# Mutating a nanobody against a HicB-like antitoxin

The target, a HicB-like antitoxin domain-containing protein (possibly a single domain of it): MEKFQVIKNGIVFELEPEEEGGFTITAPSLPGCISYGKTIDEALEMIKDAMRGWLEVAKEEGIDIPEEVEKAVFVTH

The starting binder, a 122-residue nanobody: EVQVVESGGGLVQPGGSLRLSCAASGFTSSSFIMAMGWYRQAPGNQHERVAIIYSGGGTLYPDSVKGRFTISRDNAKNTGYLQMNSLKSEDTAVYYCATLLVRRGLKPKTYWGQGTQVTVSS

This is the structural model for those sequences.
């Protein structure tokens, strides 16, 4: 199965279907940010915690964080 | 320095159970464990992914262990666990823990333990 991309809230995600079912999901703009979901929608939800953890480490380094990423992880209603 | 250490391997009869532990240490407070996983390798075979748990709690298992093995993690202790039930002779292998770490000032990196032997035999 081939990898494919999904754009949500201005963020590009790369999804890889797994032989066991479900999708491994990465955020290419955040090296090392990875998660997994049994469906595409679940993968998109699950990677939020990975992005939050990645961003917490990045903020301590002073690395620029794209606004759309920060909104996707830290947005409240 | 970052260390990953497995424990809990041993000899068990078919149908038995074992619990493996994977302790990660030696990193700063500016560290995030993105994923922890277990891989295994039997003599003469390729290594096989056995279980992965991601920071948000999502888990991935191959069909060969699904329903028999359960991965979990204790974030406060930086430790992962693999509960192996209903063990079969084909589960005999060296089991390795892998920990994907995101750290301040360093590229993301996977750290591997030394391996722990699991033997399922009558």

The site spans the target's strand residues Glu18 and Ile34 to Tyr36, loop residues Glu20 and Pro31 to Cys33, and a helical face from Met46 to Glu61. The binder's CDR2 loop meets the strands and Asp49, CDR1 and CDR3 meet the helix and the loop at Gly32, and its framework Arg49 forms salt bridges with target Glu18 and Glu20.

All structures and outcomes here are model predictions, and none comes from an experiment. Numbering is sequential along each chain, with no antibody scheme. Each design is made from, and compared with, the best so far, called the template.

## Histidine in place of Gly58, isoleucine in place of Leu60

The short version for this pair: likely far worse binding. In the template, Gly58 grazes target Met46, and Leu60 rests against target Glu18 and Tyr36. The variant has no reliable pose. A bulky ring or a β-branched side chain could disturb CDR2, but the two effects cannot be separated.

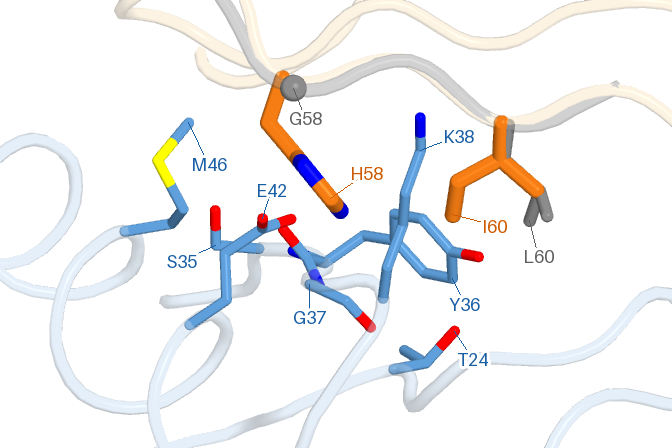
His58 and Ile60 overlaid on the template's pose near target Tyr36 and Met46, with old side chains gray, new ones orange and target residues blue. Each close-up shows one of several predicted models, with close polar atoms joined by dashes; only those that persist from model to model count as bonds in the text.

## Asparagine in place of Gly58

In the model, this mutation makes the binder stickier toward the target. Where glycine only brushes target Met46, asparagine packs against it and hydrogen-bonds to target Ser35 and the backbone of Tyr36. A short amide, able to donate and accept hydrogen bonds, seems well matched to this strand. This design becomes the template.

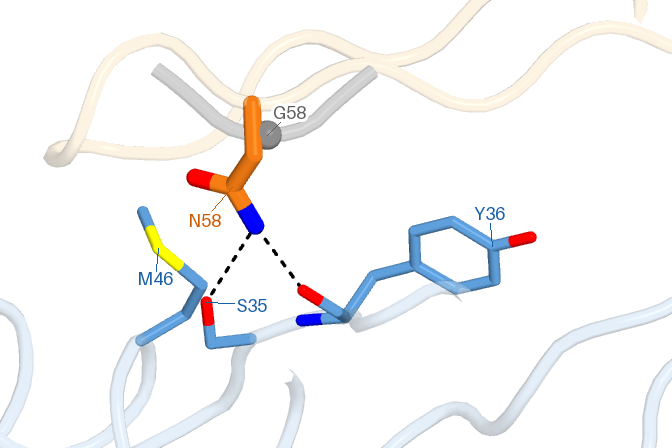
Asparagine in place of Gly58, beside target Ser35, Tyr36 and Met46.

## Lysine in place of Tyr54

Modelling this mutation suggests much poorer binding. Binder Tyr54 lies across target Ile34, Ser35 and Tyr36, whereas the lysine variant cannot be placed with confidence. A flexible, charged chain is probably a poor substitute for a broad ring on this strand.

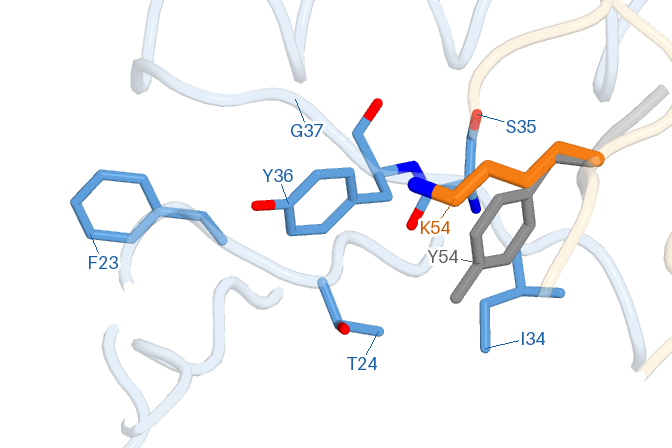
Lysine in place of Tyr54, overlaid on the template's pose near target Ile34, Ser35 and Tyr36.

## Glutamine in place of Tyr54, asparagine in place of Arg104

The predicted effect on the binder's hold: far looser. The pose changes too. Gln54 trades tyrosine's strand packing for hydrogen bonds to the backbone of target Ile34 and Ala50. Arg104 contacts target Glu60 and Glu61, while Asn104 bonds to the backbone of target Gly62 and Asp64. New hydrogen bonds in a different pose need not mean a better interface.

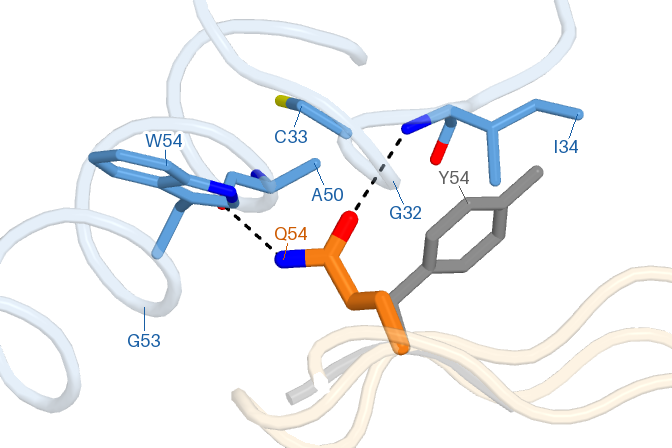
Glutamine in place of Tyr54 near target Ile34 and Ala50, with the old binder overlaid on the new pose.

## Glycine in place of both Ser31 and Asn58

These mutations are predicted to leave a much weaker binder. Position 31 loses its faint contact with target Val57, position 58 gives up its hydrogen bonds to target Ser35 and Tyr36, and binder Ser30 releases target Glu60. Undoing the helpful asparagine probably contributes, though this pair alone cannot apportion the loss.

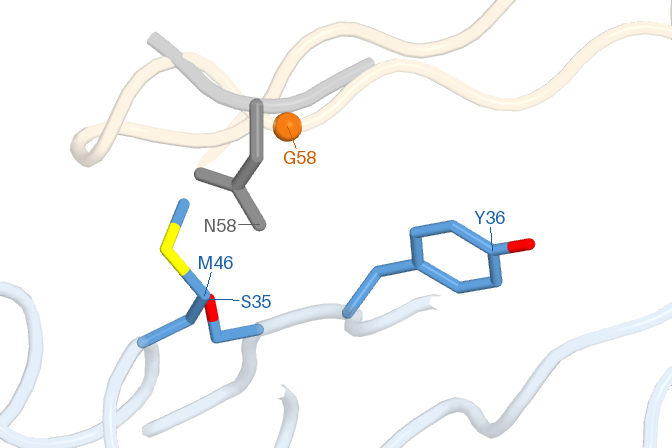
Glycine in place of Asn58, beside target Ser35, Tyr36 and Met46.

## Phenylalanine in place of Tyr54, asparagine in place of Gly56

In short, expect far worse binding. The template has Tyr54 on the target strand and the Gly56 backbone bonded to target Asp49, but the variant finds no dependable pose. Phenylalanine keeps the ring, so the cause may be the missing hydroxyl, the added side chain at 56, or both.

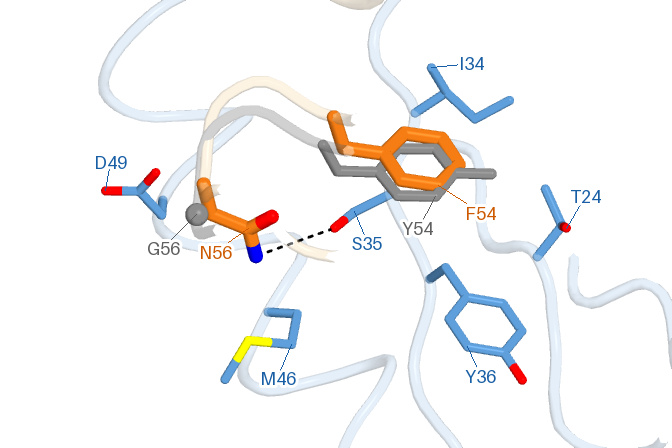
Phenylalanine in place of Tyr54 and asparagine in place of Gly56, near target Tyr36, Met46 and Asp49.

## Glutamine in place of Met34

As modelled, this renders the binder no more or less sticky. Met34 packs against target Gly32, Cys33, Ala50 and Trp54. Glutamine keeps the Gly32 and Ala50 contacts and bonds to the backbone of target Ile34 and Ala50. Binder Ser55 also gains a bond to target Ala50, while Gly56 loses its bond to target Asp49. Polar gains may offset lost packing, and the template keeps methionine.

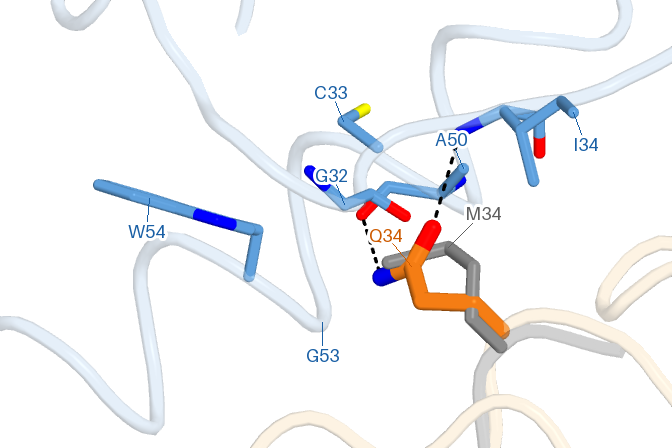
Glutamine in place of Met34, among target Gly32, Ile34, Ala50 and Trp54.

## Tyrosine in place of Asn58

The calculation points to much poorer binding. Asparagine's hydrogen bonds to target Ser35 and Tyr36 give way to an uncertain pose. The large ring may not fit between that strand and target Met46.

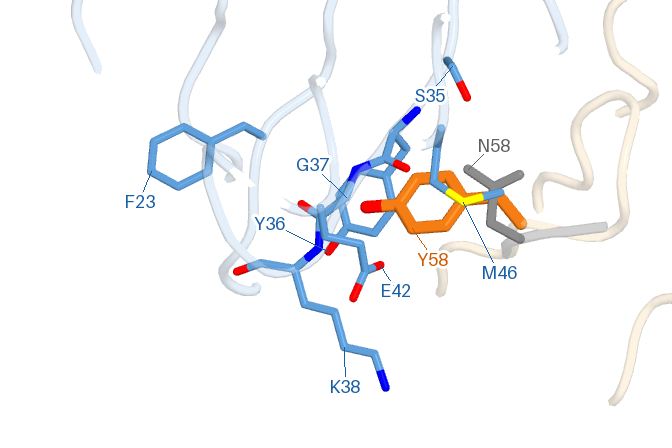
Tyrosine in place of Asn58, overlaid on the template's pose near target Ser35, Tyr36 and Met46.

## Lysine in place of Leu100

The computed effect on the binder's hold: tighter. Both side chains only skim target Gly32 and Ile34, so local contacts do not explain it. Elsewhere, binder Leu106 settles onto target Trp54, Val57 and Ala58, while Gly56 loses its bond to target Asp49 and Arg104 its packing on target Glu60. The gain may come from CDR3 shifting to cover this hydrophobic patch. This design becomes the template.

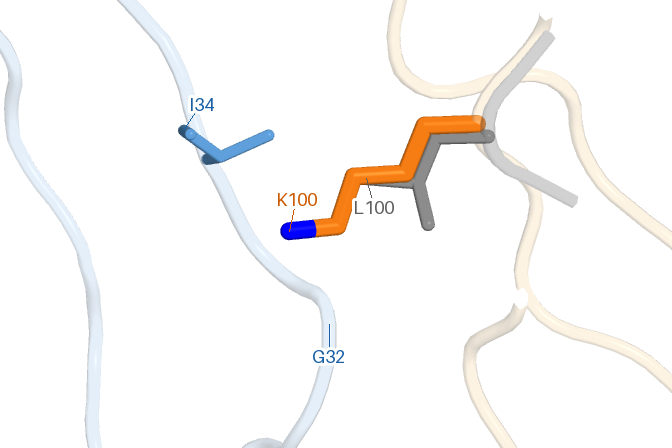
Lysine in place of Leu100, near target Gly32 and Ile34.

## Arginine in place of Lys100, tyrosine in place of Val102

This pair is expected to leave a far weaker binder. Arg100 stays as peripheral as lysine. Tyr102 keeps valine's contact with target Trp54 but exchanges target Gly32 for Val57, and binder Leu106 loses its whole helical patch. The larger ring may displace Leu106, although neither mutation is tested alone.

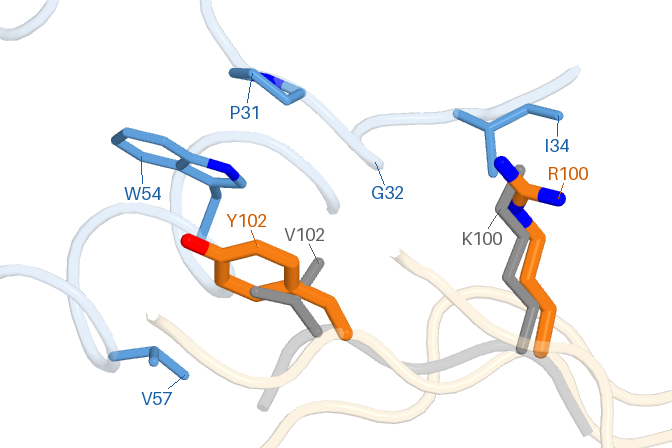
Arginine in place of Lys100 and tyrosine in place of Val102, near target Gly32, Trp54 and Val57.

## Asparagine in place of Tyr54

The short prediction: far worse binding. Without tyrosine's packing along target Ile34 to Tyr36, no convincing pose emerges. The amide that suits binder position 58 probably offers too little surface here.

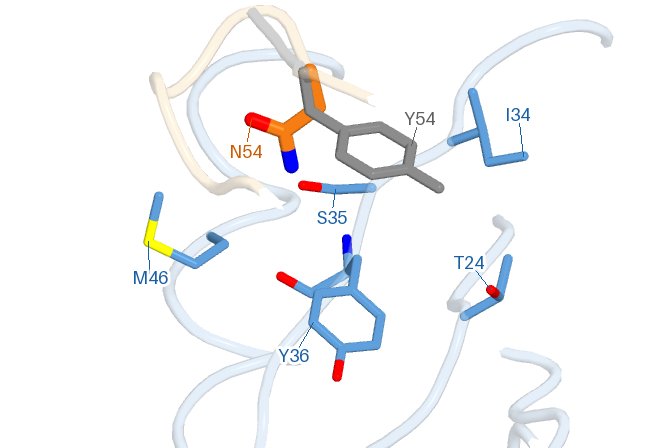
Asparagine in place of Tyr54, overlaid on the template's pose near target Ile34, Ser35 and Tyr36.

## Leucine in place of Pro108

The modelled binder is about as sticky as before. Proline touches target Pro31 and Gly32, and leucine only Gly32, while binder Met34 swaps target Gly32 for Ile34. The Pro31 contact appears dispensable, but the mutation is not carried forward.

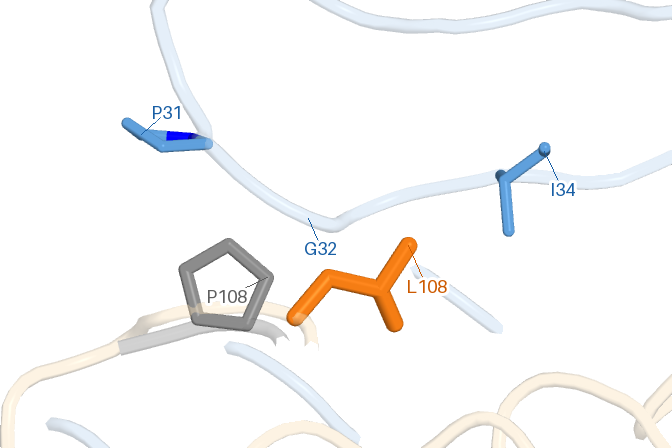
Leucine in place of Pro108, near target Pro31, Gly32 and Ile34.

## Glycine in place of Ser31

Modelling suggests essentially unchanged binding. Either residue just brushes target Val57. Binder Lys100 gains packing on target Gly32, and Ser30 loses its bond to target Glu60. This points to removal of Asn58 as the main cost in the earlier double-glycine design, though the template has since changed. Ser31 stays.

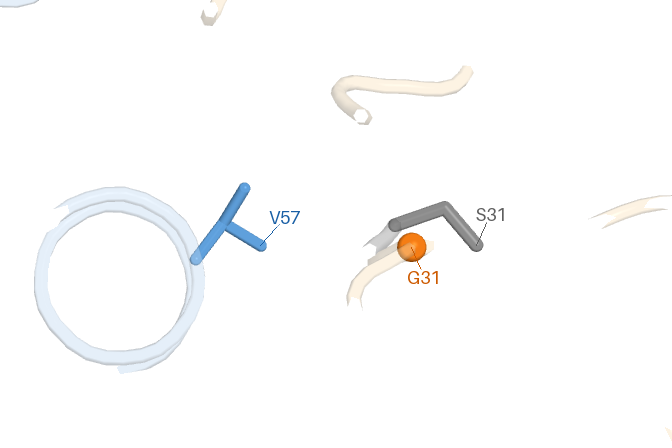
Glycine in place of Ser31, beside target Val57.

## Asparagine in place of Ser55

The predicted effect on the hold: looser. Serine hydrogen-bonds to target Asp49, which asparagine hardly touches, and the bond from binder Ser30 to target Glu60 also goes. A small hydroxyl seems better placed than a longer amide to meet the Asp49 carboxylate.

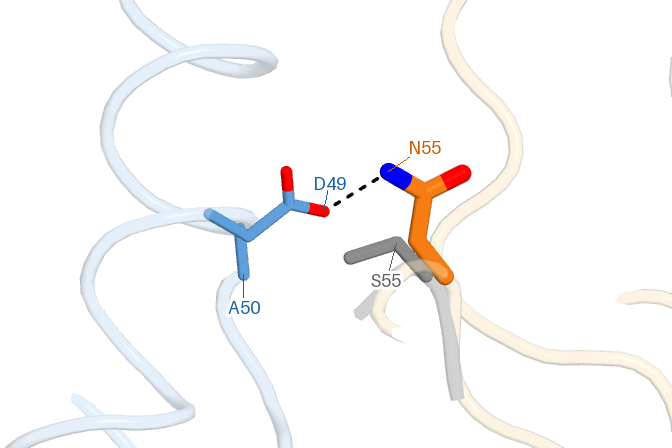
Asparagine in place of Ser55, beside target Asp49 and Ala50.

## Arginine in place of Gly56

This mutation leaves a much weaker binder in the prediction. Gly56 makes only glancing contact with target Met46 and Asp49, yet the variant has no trustworthy pose. Although acidic target residues lie nearby, the loop may need glycine's small size or backbone freedom more than a positive charge.

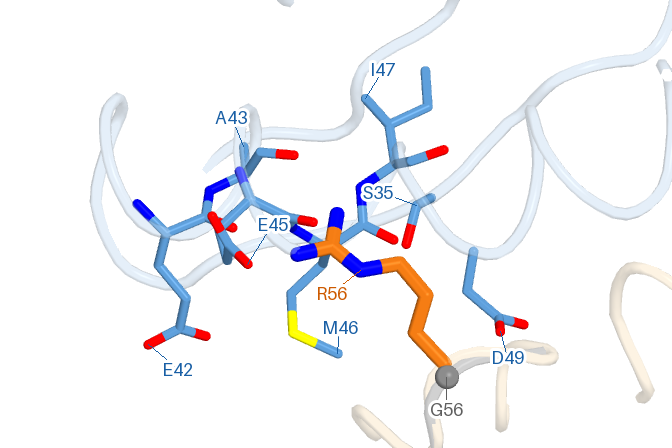
Arginine in place of Gly56, overlaid on the template's pose near target Glu42, Glu45, Met46 and Asp49.

## Asparagine in place of Pro108

In brief, expect no real change in binding. Like leucine, asparagine keeps the contact with target Gly32 and drops Pro31. Similar results for polar and hydrophobic side chains suggest a tolerant position. The template retains proline.

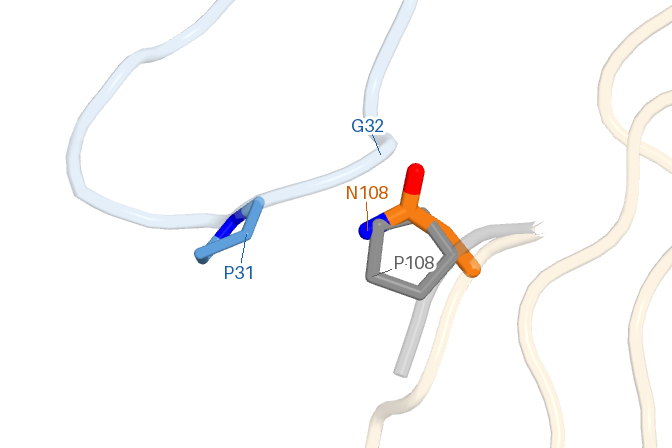
Asparagine in place of Pro108, beside target Pro31 and Gly32.

## Threonine in place of Arg103, glutamate in place of Arg104

Together these render the modelled binder stickier. Position 103 still only grazes target Val57, Glu104 touches target Glu61 less than arginine does, and binder Ser30 loses its bond to target Glu60. The contacts do not explain the gain, and simple charge matching would favor arginine beside these acidic residues. Both mutations enter the template, with neither credited alone.

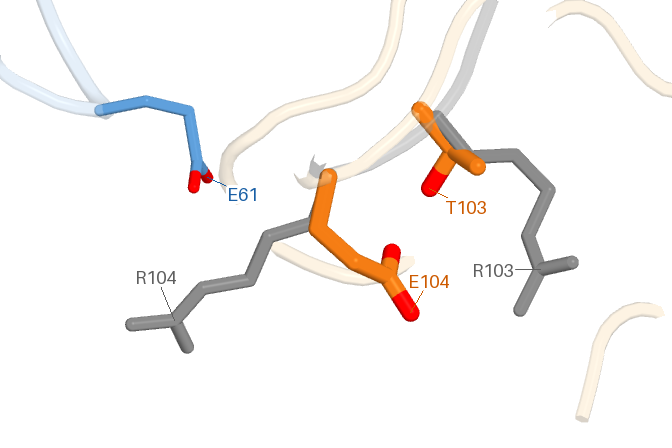
Threonine in place of Arg103 and glutamate in place of Arg104, near target Glu61.

## Leucine in place of Asn58

The calculation suggests far poorer binding, and the pose is uncertain. Leucine is close to asparagine in shape but cannot make its hydrogen bonds to target Ser35 and Tyr36. Polarity therefore seems to matter here, even beside the hydrophobic target Met46.

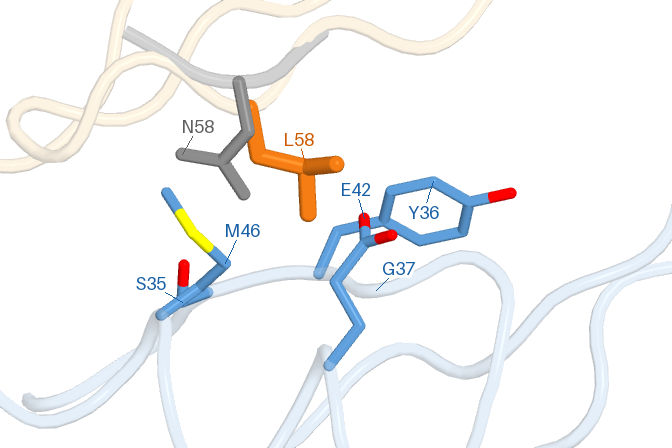
Leucine in place of Asn58, overlaid on the template's pose near target Ser35, Tyr36 and Met46.

## Aspartate in place of Tyr54, valine in place of Thr103

The expected effect on the hold: far looser. In the template, Tyr54 covers the target strand while Thr103 scarcely reaches target Val57. The variant cannot be reliably positioned. Earlier losses at binder position 54 make aspartate the likelier cause, though the pair does not isolate it.

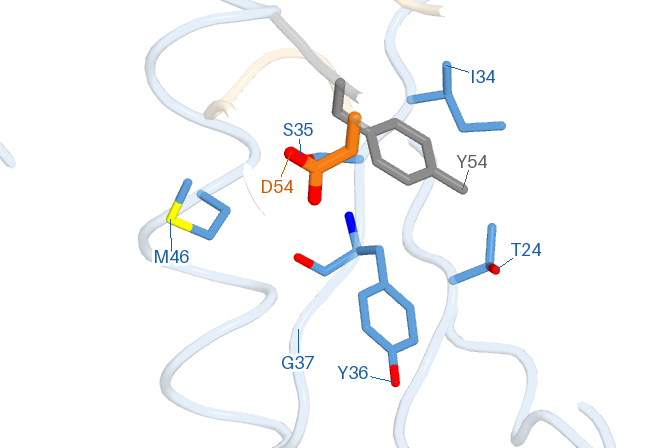
Aspartate in place of Tyr54, overlaid on the template's pose near target Ile34, Ser35 and Tyr36.

## The best design

The sequence of the best design: EVQVVESGGGLVQPGGSLRLSCAASGFTSSSFIMAMGWYRQAPGNQHERVAIIYSGGNTLYPDSVKGRFTISRDNAKNTGYLQMNSLKSEDTAVYYCATKLVTEGLKPKTYWGQGTQVTVSS

It carries asparagine in place of Gly58, lysine in place of Leu100, threonine in place of Arg103 and glutamate in place of Arg104. It is predicted to bind far better than the start, with a confidently modelled interface.

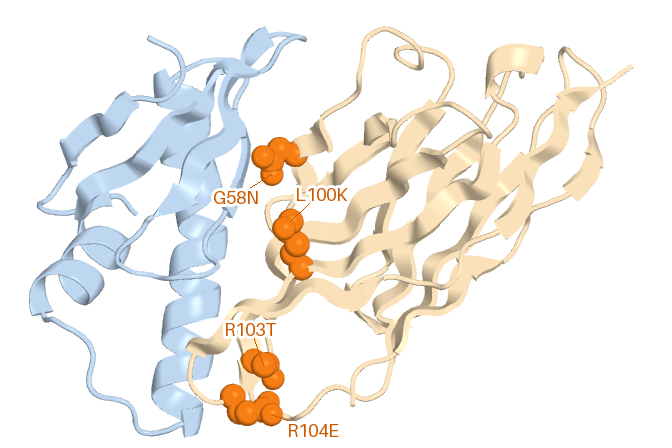
The whole final complex, with the target pale blue, the binder pale orange and side chains that differ from the start as orange spheres.

## What this target wants from a binder

The predictions favor a closely fitted CDR2: Tyr54 lying across target Ile34 to Tyr36, the small hydroxyl of Ser55 meeting target Asp49, glycine at 56, and the amide of Asn58 bonding to target Ser35 and Tyr36. Alongside, binder Leu60 packs against the strands, and Arg49, never varied, pairs with target Glu18 and Glu20.

They also favor hydrophobic cover around target Trp54, supplied by binder Met34, Val102 and Leu106, with Leu106 extending to target Val57, Ala58 and Ile63. In CDR3, Lys100 and the Thr103–Glu104 pair are preferred despite little direct contact. The binder tolerates glycine at 31, glutamine at 34, and leucine or asparagine at 108.

The predictions argue against replacing binder Tyr54 with a charged or small polar residue, enlarging positions 55 or 56, or putting an aromatic or purely hydrophobic side chain at 58. More tentatively, they disfavor CDR3 changes that lift Leu106 off the target helix.